An antibody Fv against a bacterial nucleotidyltransferase substrate binding protein

A glutamate sat near the start of a helix, just past a short loop, offering its carboxylate to the heavy chain of an antibody Fv. It belonged to the target, a bacterial nucleotidyltransferase substrate binding protein, possibly just one domain of it. All structures and binding outcomes here were computed, and none was measured.

Target sequence: MEYDLYRSAVIKEFEIILEQSGKLLKKILLPYFHSKKAVDRLVFKDIFRYAGQHGLLNIEEVERWLNYRDNRNITAHDYGFDLAEHTIPLIPLFIEDVNKLIMVINNESQG

Starting Fv: VH: EVQLEQSGAELMKPGASVKISCKATGYTFTDFWMEWIKQRPGHSLEWIGEISIARGKAYYNEKVKGKVTFTADASSNTAYMQLSSLTSEDSAVYYCARDSANGNYWGQGTTLTVSS VL: DIELTQSPATLSVTPGDSVSLSCRASQSVTYVLHWYQQKSHESPRLLIKYTSTLLSGIPSRFSGSGSGTDFTLSINSVETEDFGVYFCQQRYKYPYTFGGGTKLDIK

Computed backbone of the complex, before any changes:
């Protein structure tokens, strides 16, 4: 119903932002690797682990981003009531984490 | 246990510079960023900015650009904030804080007094 | 910059009273609003993160609510240890900003 449609829209946005965050970080991480191929082969969780190692994120942020990835896998399997129970409570943390990541990425693009 | 120990109170003249330290113990210094906050008597708390310890990269409130410089020394687990061209507006208590969502990790504060 | 306006500036109450402290943002900060307590001669202490999540060790008489631009910190049955100054902080957008504070005084 309307509630189920709302929940589906939220999950889709969550997944899109997760994917884009990883792609943007790969671009930022390129100078730390000896080839573009090495960066392109990184799986999502490793992208964020390397971001943490290089100080782009603190360790708690890294752990949250890894958890968002795990939650995305559960969420993609279940679009029903469990989706709202797991994803919606994470939204405030996710917004802060995304805004912080965007600020860091923008600063790296300038210099 | 996590502790942030700040350097002692400073009494300075206008036009001088001062460097406030924040020594971290009880955790891996490079795993977290360090924030700096200003509190003037009768004014709100003011976020000055933060530094990524592992990168040595600082992010400043635009209002304090040119006034403040953040640095860190990973070998001594110490973060620093330098204020330049001091005026009476810089008189305040300054706090360092570890950027953590899982607890309260603030230094004890450093009182800076700038007077003629 | 996102401006946070706290009201009232001072609340004078007797222990056992229940109170509500207001924080209003100049633009939406969604749920990214935190509450701090500062007692005399102490560093600020985080009480509530993300509008309504109590930090470990914070008494259940504290609660937070709101979203967007309007936020409330509530203390049910104030105790003597609760007197001090309360600040809201937004961490939605750089620069992070604090409200002007609400002083909770004993009557």
């Amino acid at each position: 119903m309307e509630y189920d449609l709302y929940r589906s829209a939220v999950i889709k946005e969550f997944e899109i932002i997760l994917e884009q965050s990883g792609k943007l970080l790969k671009k930022i991480l390129l100078p730390y690797f000896h080839s573009k191929k090495a960066v392109d082969r990184l799986v999502f969780k490793d992208i964020f682990r390397y971001a943490g190692q290089h100080g782009l994120l603190n360790i708690e942020e890294v752990e949250r981003w890894l958890n968002y990835r795990d939650n995305r896998n559960i969420t993609a399997h279940d679009y029903g009531f469990d989706l709202a129970e797991h994803t919606i409570p994470l939204i405030p943390l996710f917004i802060e984490d995304v805004n912080k990541l965007i600020m860091v990425i923008n600063n790296e693009s300038q210099g | 246990e996590v502790q942030l120990e700040q350097s002692g109170a400073e009494l300075m003249k206008p036009g001088a510079s001062v460097k406030i330290s924040c020594k971290a113990t009880g955790y891996t210094f490079t795993d977290f960023w360090m924030e700096w906050i200003k509190q003037r008597p009768g004014h709100s708390l003011e976020w000055i900015g933060e530094i990524s310890i592992a990168r040595g990269k600082a992010y400043y409130n635009e209002k304090v650009k040119g006034k403040v410089t953040f640095t860190a020394d990973a070998s001594s687990n110490t973060a620093y904030m330098q204020l330049s061209s001091l005026t009476s507006e810089d008189s305040a208590v300054y706090y360092c804080a570890r950027d953590s969502a899982n607890g309260n990790y603030w230094g004890q504060g450093t009182t800076l007094t700038v007077s003629s | 910059d996102i401006e946070l306006t706290q009201s009232p500036a001072t609340l004078s109450v007797t222990p056992g009273d229940s109170v509500s402290l207001s924080c209003r943002a100049s633009q939406s900060v969604t749920y990214v609003l935190h509450w701090y307590q500062q007692k005399s001669h102490e560093s600020p202490r985080l009480l509530i993160k993300y509008t309504s999540t109590l930090l470990s060790g914070i008494p259940s008489r504290f609660s937070g609510s709101g979203s967007g631009t309007d936020f409330t910190l509530s203390i049910n049955s104030v105790e003597t240890e609760d007197f001090g100054v309360y600040f809201c902080q937004q961490r939605y957008k750089y620069p992070y900003t604090f409200g002007g504070g609400t002083k909770l005084d004993i009557k």

That glutamate was E60. The heavy chain covered it and the G55–N58 loop, while the light chain lay along the helical stretch from P92 to M103. Binder residues carry H: or L:, target residues have no prefix, and numbering is sequential along each chain. The starting Fv was the first running best, and swaps were carried forward only when predicted to improve on the running best.

The variant with H:W33Q and L:Y50M showed a large predicted loss in affinity. The tryptophan had lain against N58, K100 and V104 and hydrogen-bonded to the G55 backbone, while the tyrosine covered P92 and L93 and bonded to E96. No reliable pose emerged, perhaps because flexible side chains could not replace those broad rings.

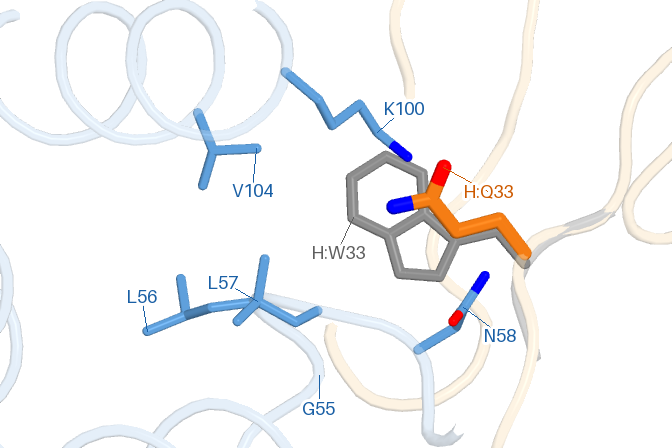
H:W33Q overlaid on the earlier pose near G55, N58, K100 and V104, with the old side chain gray, the new one orange and target residues blue. Dashes in these pictures mark polar contacts in a single prediction; the text follows the consensus of the predictions, so the two can differ.

With H:S100T and L:R91S, the binder was predicted to be much weaker than the running best. H:S100 had hydrogen-bonded to E60, and L:R91 had formed a salt bridge with E96. The variant could not be placed with confidence; plausibly serine could not replace the charge, or threonine's methyl crowded the loop.

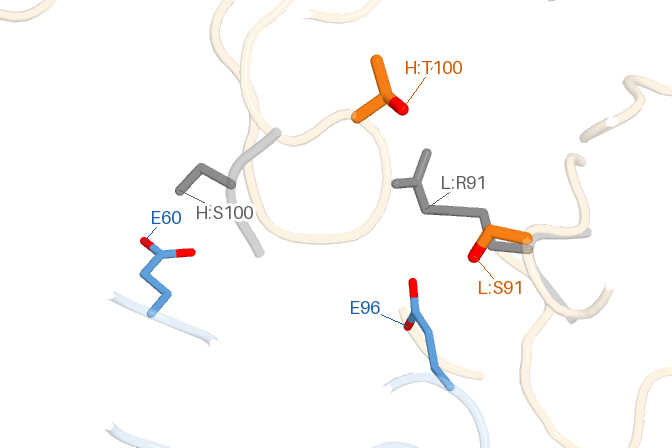
L:R91S and H:S100T overlaid on the earlier pose, with E60 and E96.

For H:S100D with H:A101G, computed affinity declined steeply and the pose became uncertain. Both CDR-H3 positions had bonded to E60, the alanine through its backbone. Aspartate would bring negative charge toward that carboxylate, and glycine might loosen the loop.

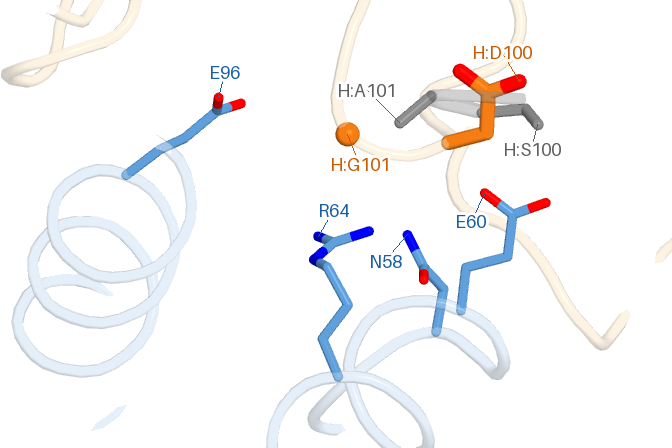
H:S100D and H:A101G with N58, E60, R64 and E96.

H:R55D and L:Y31W were predicted to make a far poorer binder, with no dependable pose. The arginine had lain along H54, G55 and L56 and paired with E108, and the tyrosine had rested on P92. An acid near E108 or a bulkier ring at P92 could have been responsible.

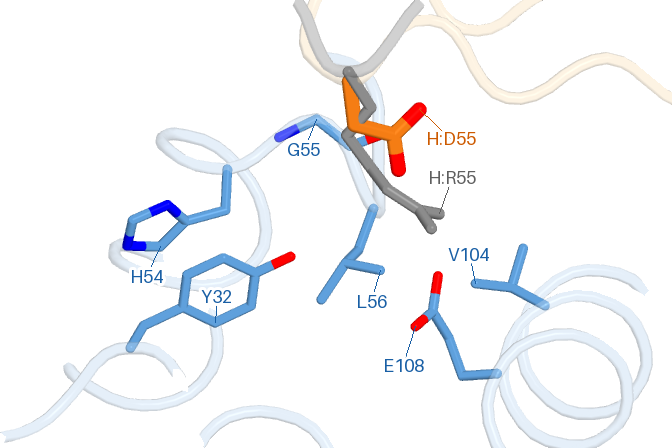
H:R55D overlaid on the earlier pose beside H54, G55, L56 and E108.

H:S52D with L:Y92L was expected to weaken binding greatly. The serine had bonded to the G55 backbone, and the tyrosine had packed against I95 while its backbone bonded to N99. Docking became unreliable, possibly because aspartate lacks serine's hydroxyl donor or leucine covered I95 less well.

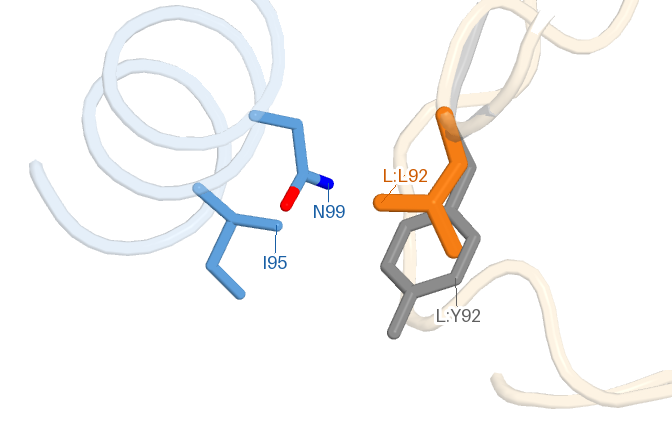
L:Y92L overlaid on the earlier pose, with I95 and N99.

The variant pairing H:D31G with L:V32Y suffered a large modelled loss in affinity and had no convincing pose. H:D31 had touched I59 and shared a backbone hydrogen bond with it, which glycine might hold less steadily. L:V32 had fitted against I95 and E96, where tyrosine may have been too big.

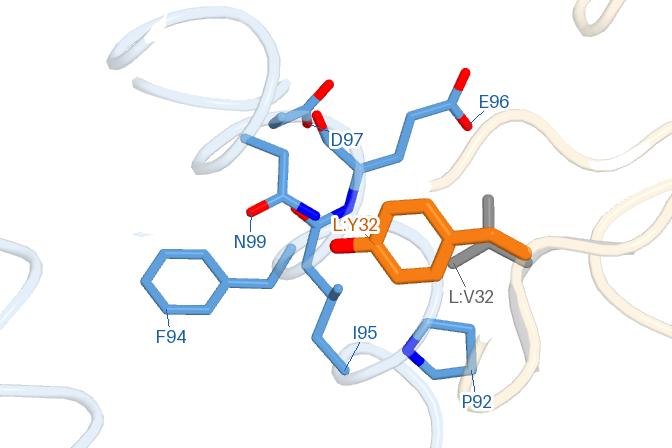
L:V32Y overlaid on the earlier pose near P92, I95, E96 and N99.

Carrying H:S100N and H:N102Y, the binder came out far weaker in prediction. Both original residues had hydrogen-bonded to E60. The model gave no trustworthy arrangement, suggesting that the larger side chains fitted poorly around the glutamate.

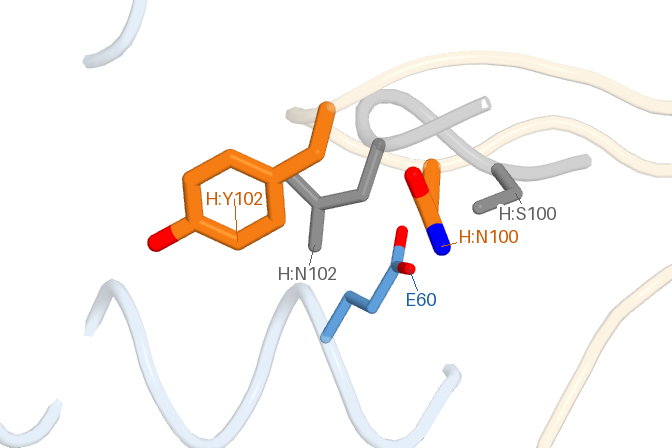
H:N102Y and H:S100N overlaid on the earlier pose, with E60.

H:R98V with L:R91A brought a sharp decline in predicted affinity, leaving the pose unresolved. H:R98 had only grazed E60, whereas L:R91 had paired with E96. Removing two positive charges probably suited this acidic surface badly.

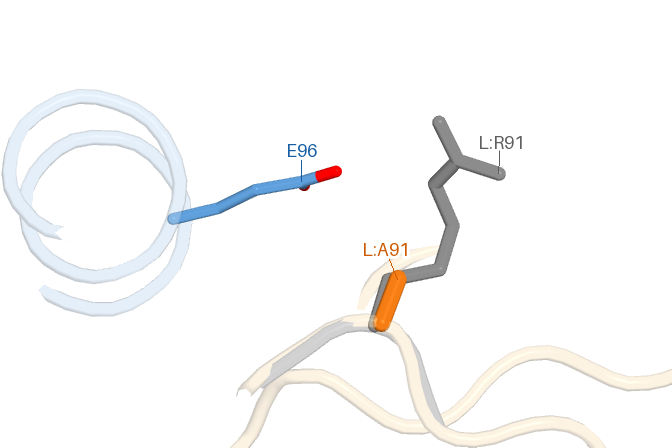
L:R91A overlaid on the earlier pose, with E96.

H:R55G and H:Y59F left a much poorer binder by prediction, without a secure pose. Glycine removed the side chain that had lain along the H54–L56 stretch, and phenylalanine removed the hydroxyl from a ring resting on M103 and N107. The contacts did not show which mattered.

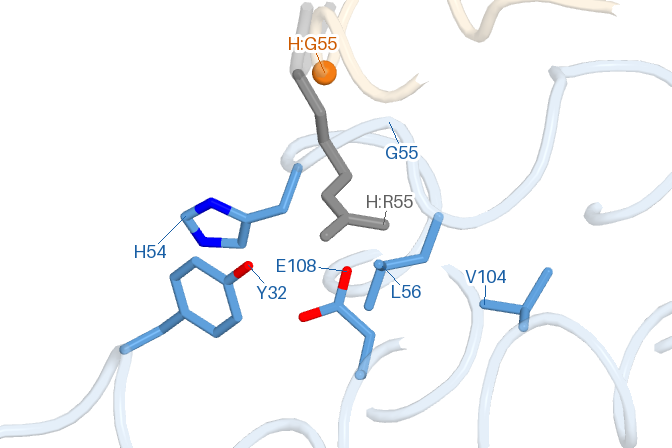
H:R55G with H54, G55, L56 and E108.

H:D99R with H:A101H was expected to leave binding about as it was. The aspartate had bonded through its backbone to N58 but sat near the like charge of E61; arginine instead packed against I59 and E60 and formed salt bridges with E60 and E63. The histidine bonded to E63, replacing alanine's backbone bond to E60. However, the pose shifted, separating H:D31 from I59 and H:F32 from E60, which may have cancelled the gains. The starting Fv remained the running best.

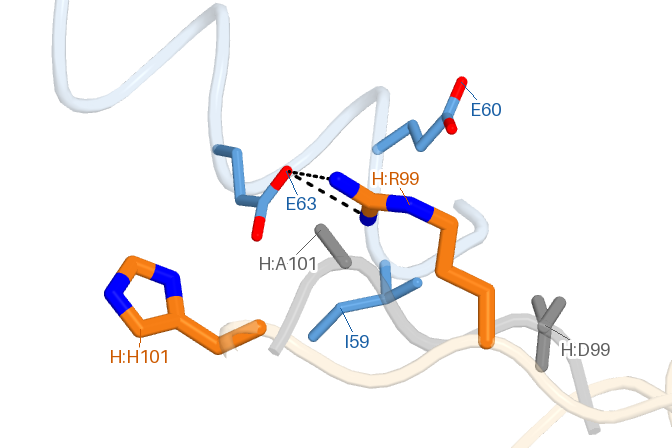
H:D99R and H:A101H with I59, E60 and E63, the old binder overlaid on the new pose.

The variant with H:D99E and H:S100H showed a large computed loss in affinity and could not be docked reliably. Glutamate lengthened an acid already close to E61, and histidine put a ring where a small hydroxyl had met E60. Either might have disturbed CDR-H3.

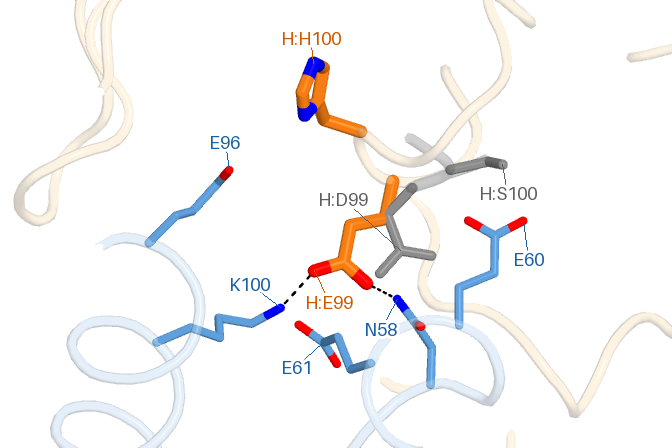
H:D99E and H:S100H with N58, E60, E61, E96 and K100.

With H:S52Y and L:Y94H, the binder was modelled as much weaker, its placement uncertain. L:Y94 had packed against M103, and H:S52 had bonded to the G55 backbone. So close an approach to the loop may have left no room for tyrosine.

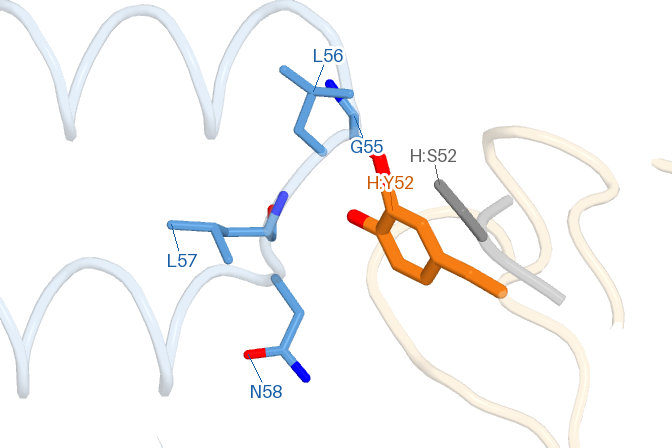
H:S52Y beside G55, L56, L57 and N58.

For H:K57T with L:V32F, predicted affinity fell far below the running best, and no credible pose appeared. The lysine had reached N107 with a hydrogen bond, probably too far for threonine. Phenylalanine, like tyrosine earlier, may have overfilled the valine's space against I95 and E96.

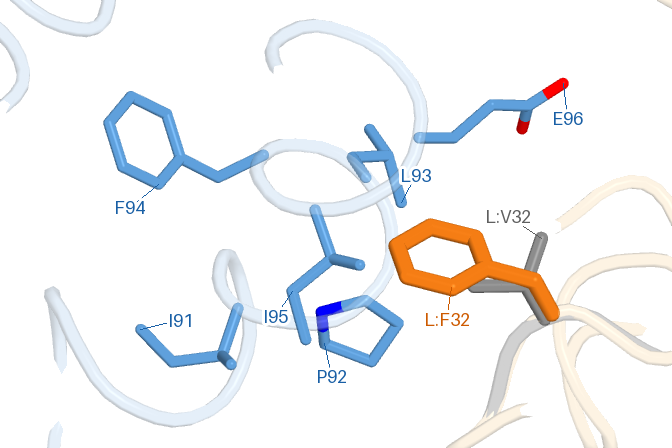
L:V32F overlaid on the earlier pose near P92, I95 and E96.

H:R55F and L:Y92R were predicted to give a far poorer binder, with an indeterminate pose. Phenylalanine offered no polar group to the H54–L56 stretch where arginine had lain, and the new arginine put charge where a ring had covered I95. Both were plausible mismatches.

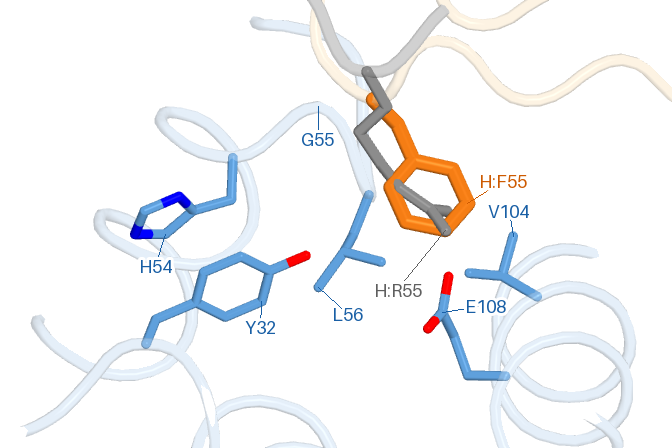
H:R55F overlaid on the earlier pose beside H54, G55, L56 and E108.

L:R91P with L:Y94P was expected to weaken binding severely. The side chains meeting E96 and M103 were both replaced, and the model found no firm pose. Two prolines could also have reshaped the CDR-L3 backbone.

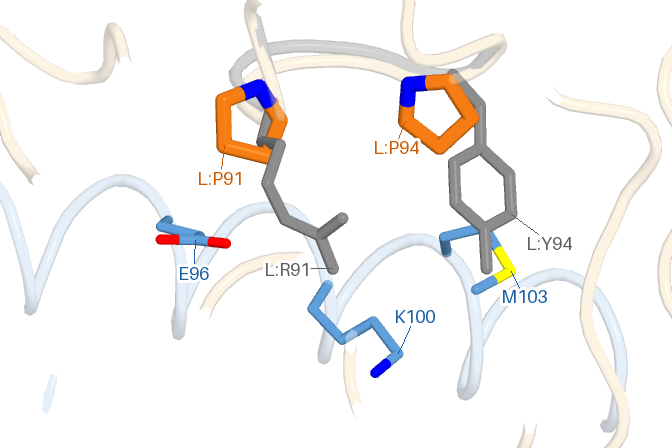
L:R91P and L:Y94P overlaid on the earlier pose, with E96, K100 and M103.

The variant with H:F32Y and L:T30V showed a predicted gain in affinity and became the running best. The tyrosine kept phenylalanine's packing on N58, I59 and E60 and added a hydrogen bond to E60. Valine sat on I95 as threonine had, probably a better nonpolar match. Elsewhere H:R98 gained a salt bridge with E60, and H:K57 lost its bond to N107. Either swap could have produced the gain.

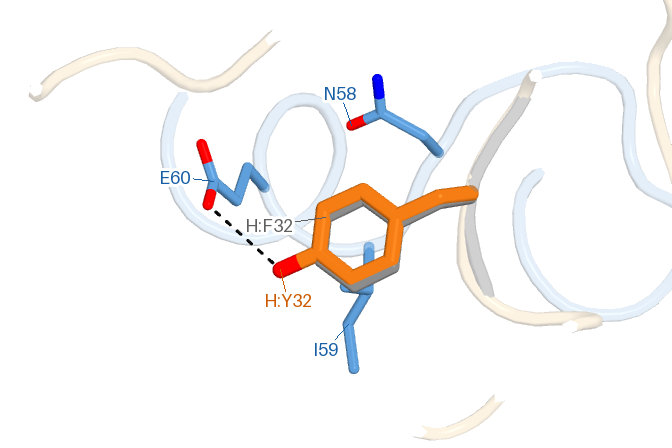
H:F32Y with N58, I59 and E60.

With H:A101S and L:Y31Q added, the binder was predicted to be stronger than the running best, and both were kept. Serine retained alanine's backbone bond to E60 and added hydrogen bonds to E60 and R64, while glutamine still rested on P92. A small hydroxyl seemed well suited to that charged pair, though its contribution was not isolated.

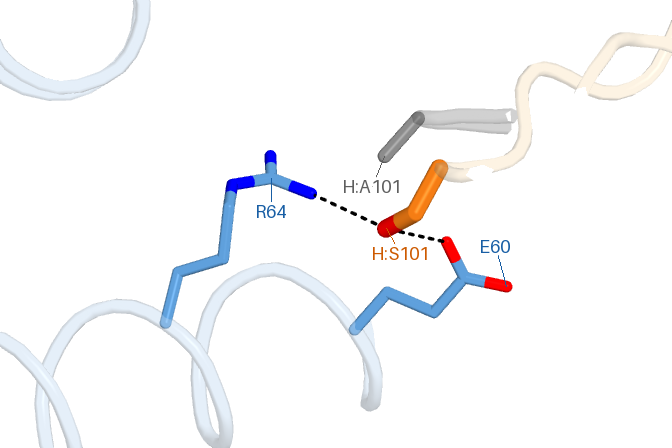
H:A101S with E60 and R64.

For H:R55N with L:Y94N, computed affinity improved on the running best, and both were carried forward. H:N55 gave up arginine's salt bridge with E108 but hydrogen-bonded to the backbone of H54 and G55, and H:K57 took over E108. L:N94 only brushed M103, which H:W33 now contacted. H:Y32 lost its packing on N58, and H:R98 its bridge to E60. A compact amide may have suited the loop backbone better than aspartate, glycine or phenylalanine, although each came with a different partner swap.

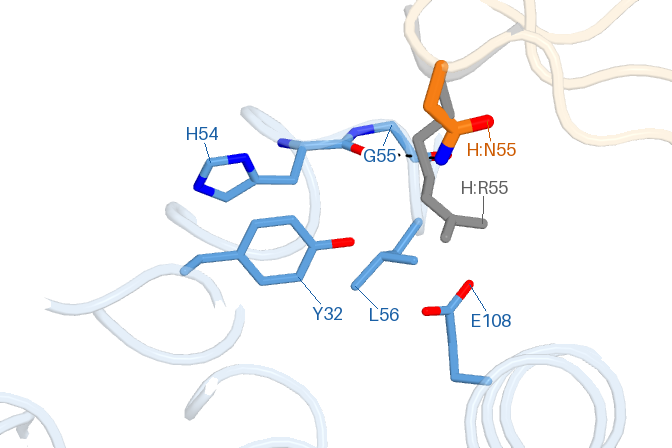
H:R55N with H54, G55, L56 and E108.

This was the best design overall, with a confidently modelled interface and far better predicted binding than the start. It carried H:F32Y, H:R55N, H:A101S, L:T30V, L:Y31Q and L:Y94N.

Final Fv: VH: EVQLEQSGAELMKPGASVKISCKATGYTFTDYWMEWIKQRPGHSLEWIGEISIANGKAYYNEKVKGKVTFTADASSNTAYMQLSSLTSEDSAVYYCARDSSNGNYWGQGTTLTVSS VL: DIELTQSPATLSVTPGDSVSLSCRASQSVVQVLHWYQQKSHESPRLLIKYTSTLLSGIPSRFSGSGSGTDFTLSINSVETEDFGVYFCQQRYKNPYTFGGGTKLDIK

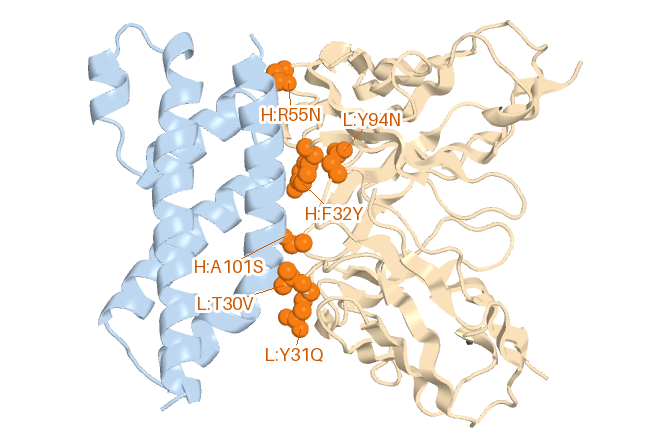
The final complex, with the target pale blue, the binder pale orange and side chains differing from the start as orange spheres.

With every swap made in a pair, the lessons for single positions remained inferences. The predictions favored neutral hydrogen-bond donors around E60: tyrosine at H:32 and serines at H:100 and H:101. They favored compact polar side chains, H:S52 and H:N55, against the backbone of H54 and G55, and positive partners for the other acids, L:R91 for E96 and H:K57 for E108. Broad packing came from the aromatics H:W33, H:Y59, L:Y50 and L:Y92, with valines at L:30 and L:32 against I95. Rings at L:31 and L:94 proved dispensable.

The changes to avoid, on these predictions, were larger or acidic residues at H:52 and H:100, rings at L:32, loss of the arginine at L:91, and removal of the aromatics at H:33, L:50 or L:92. Extra salt bridges brought no predicted benefit when the pose shifted and existing contacts were lost.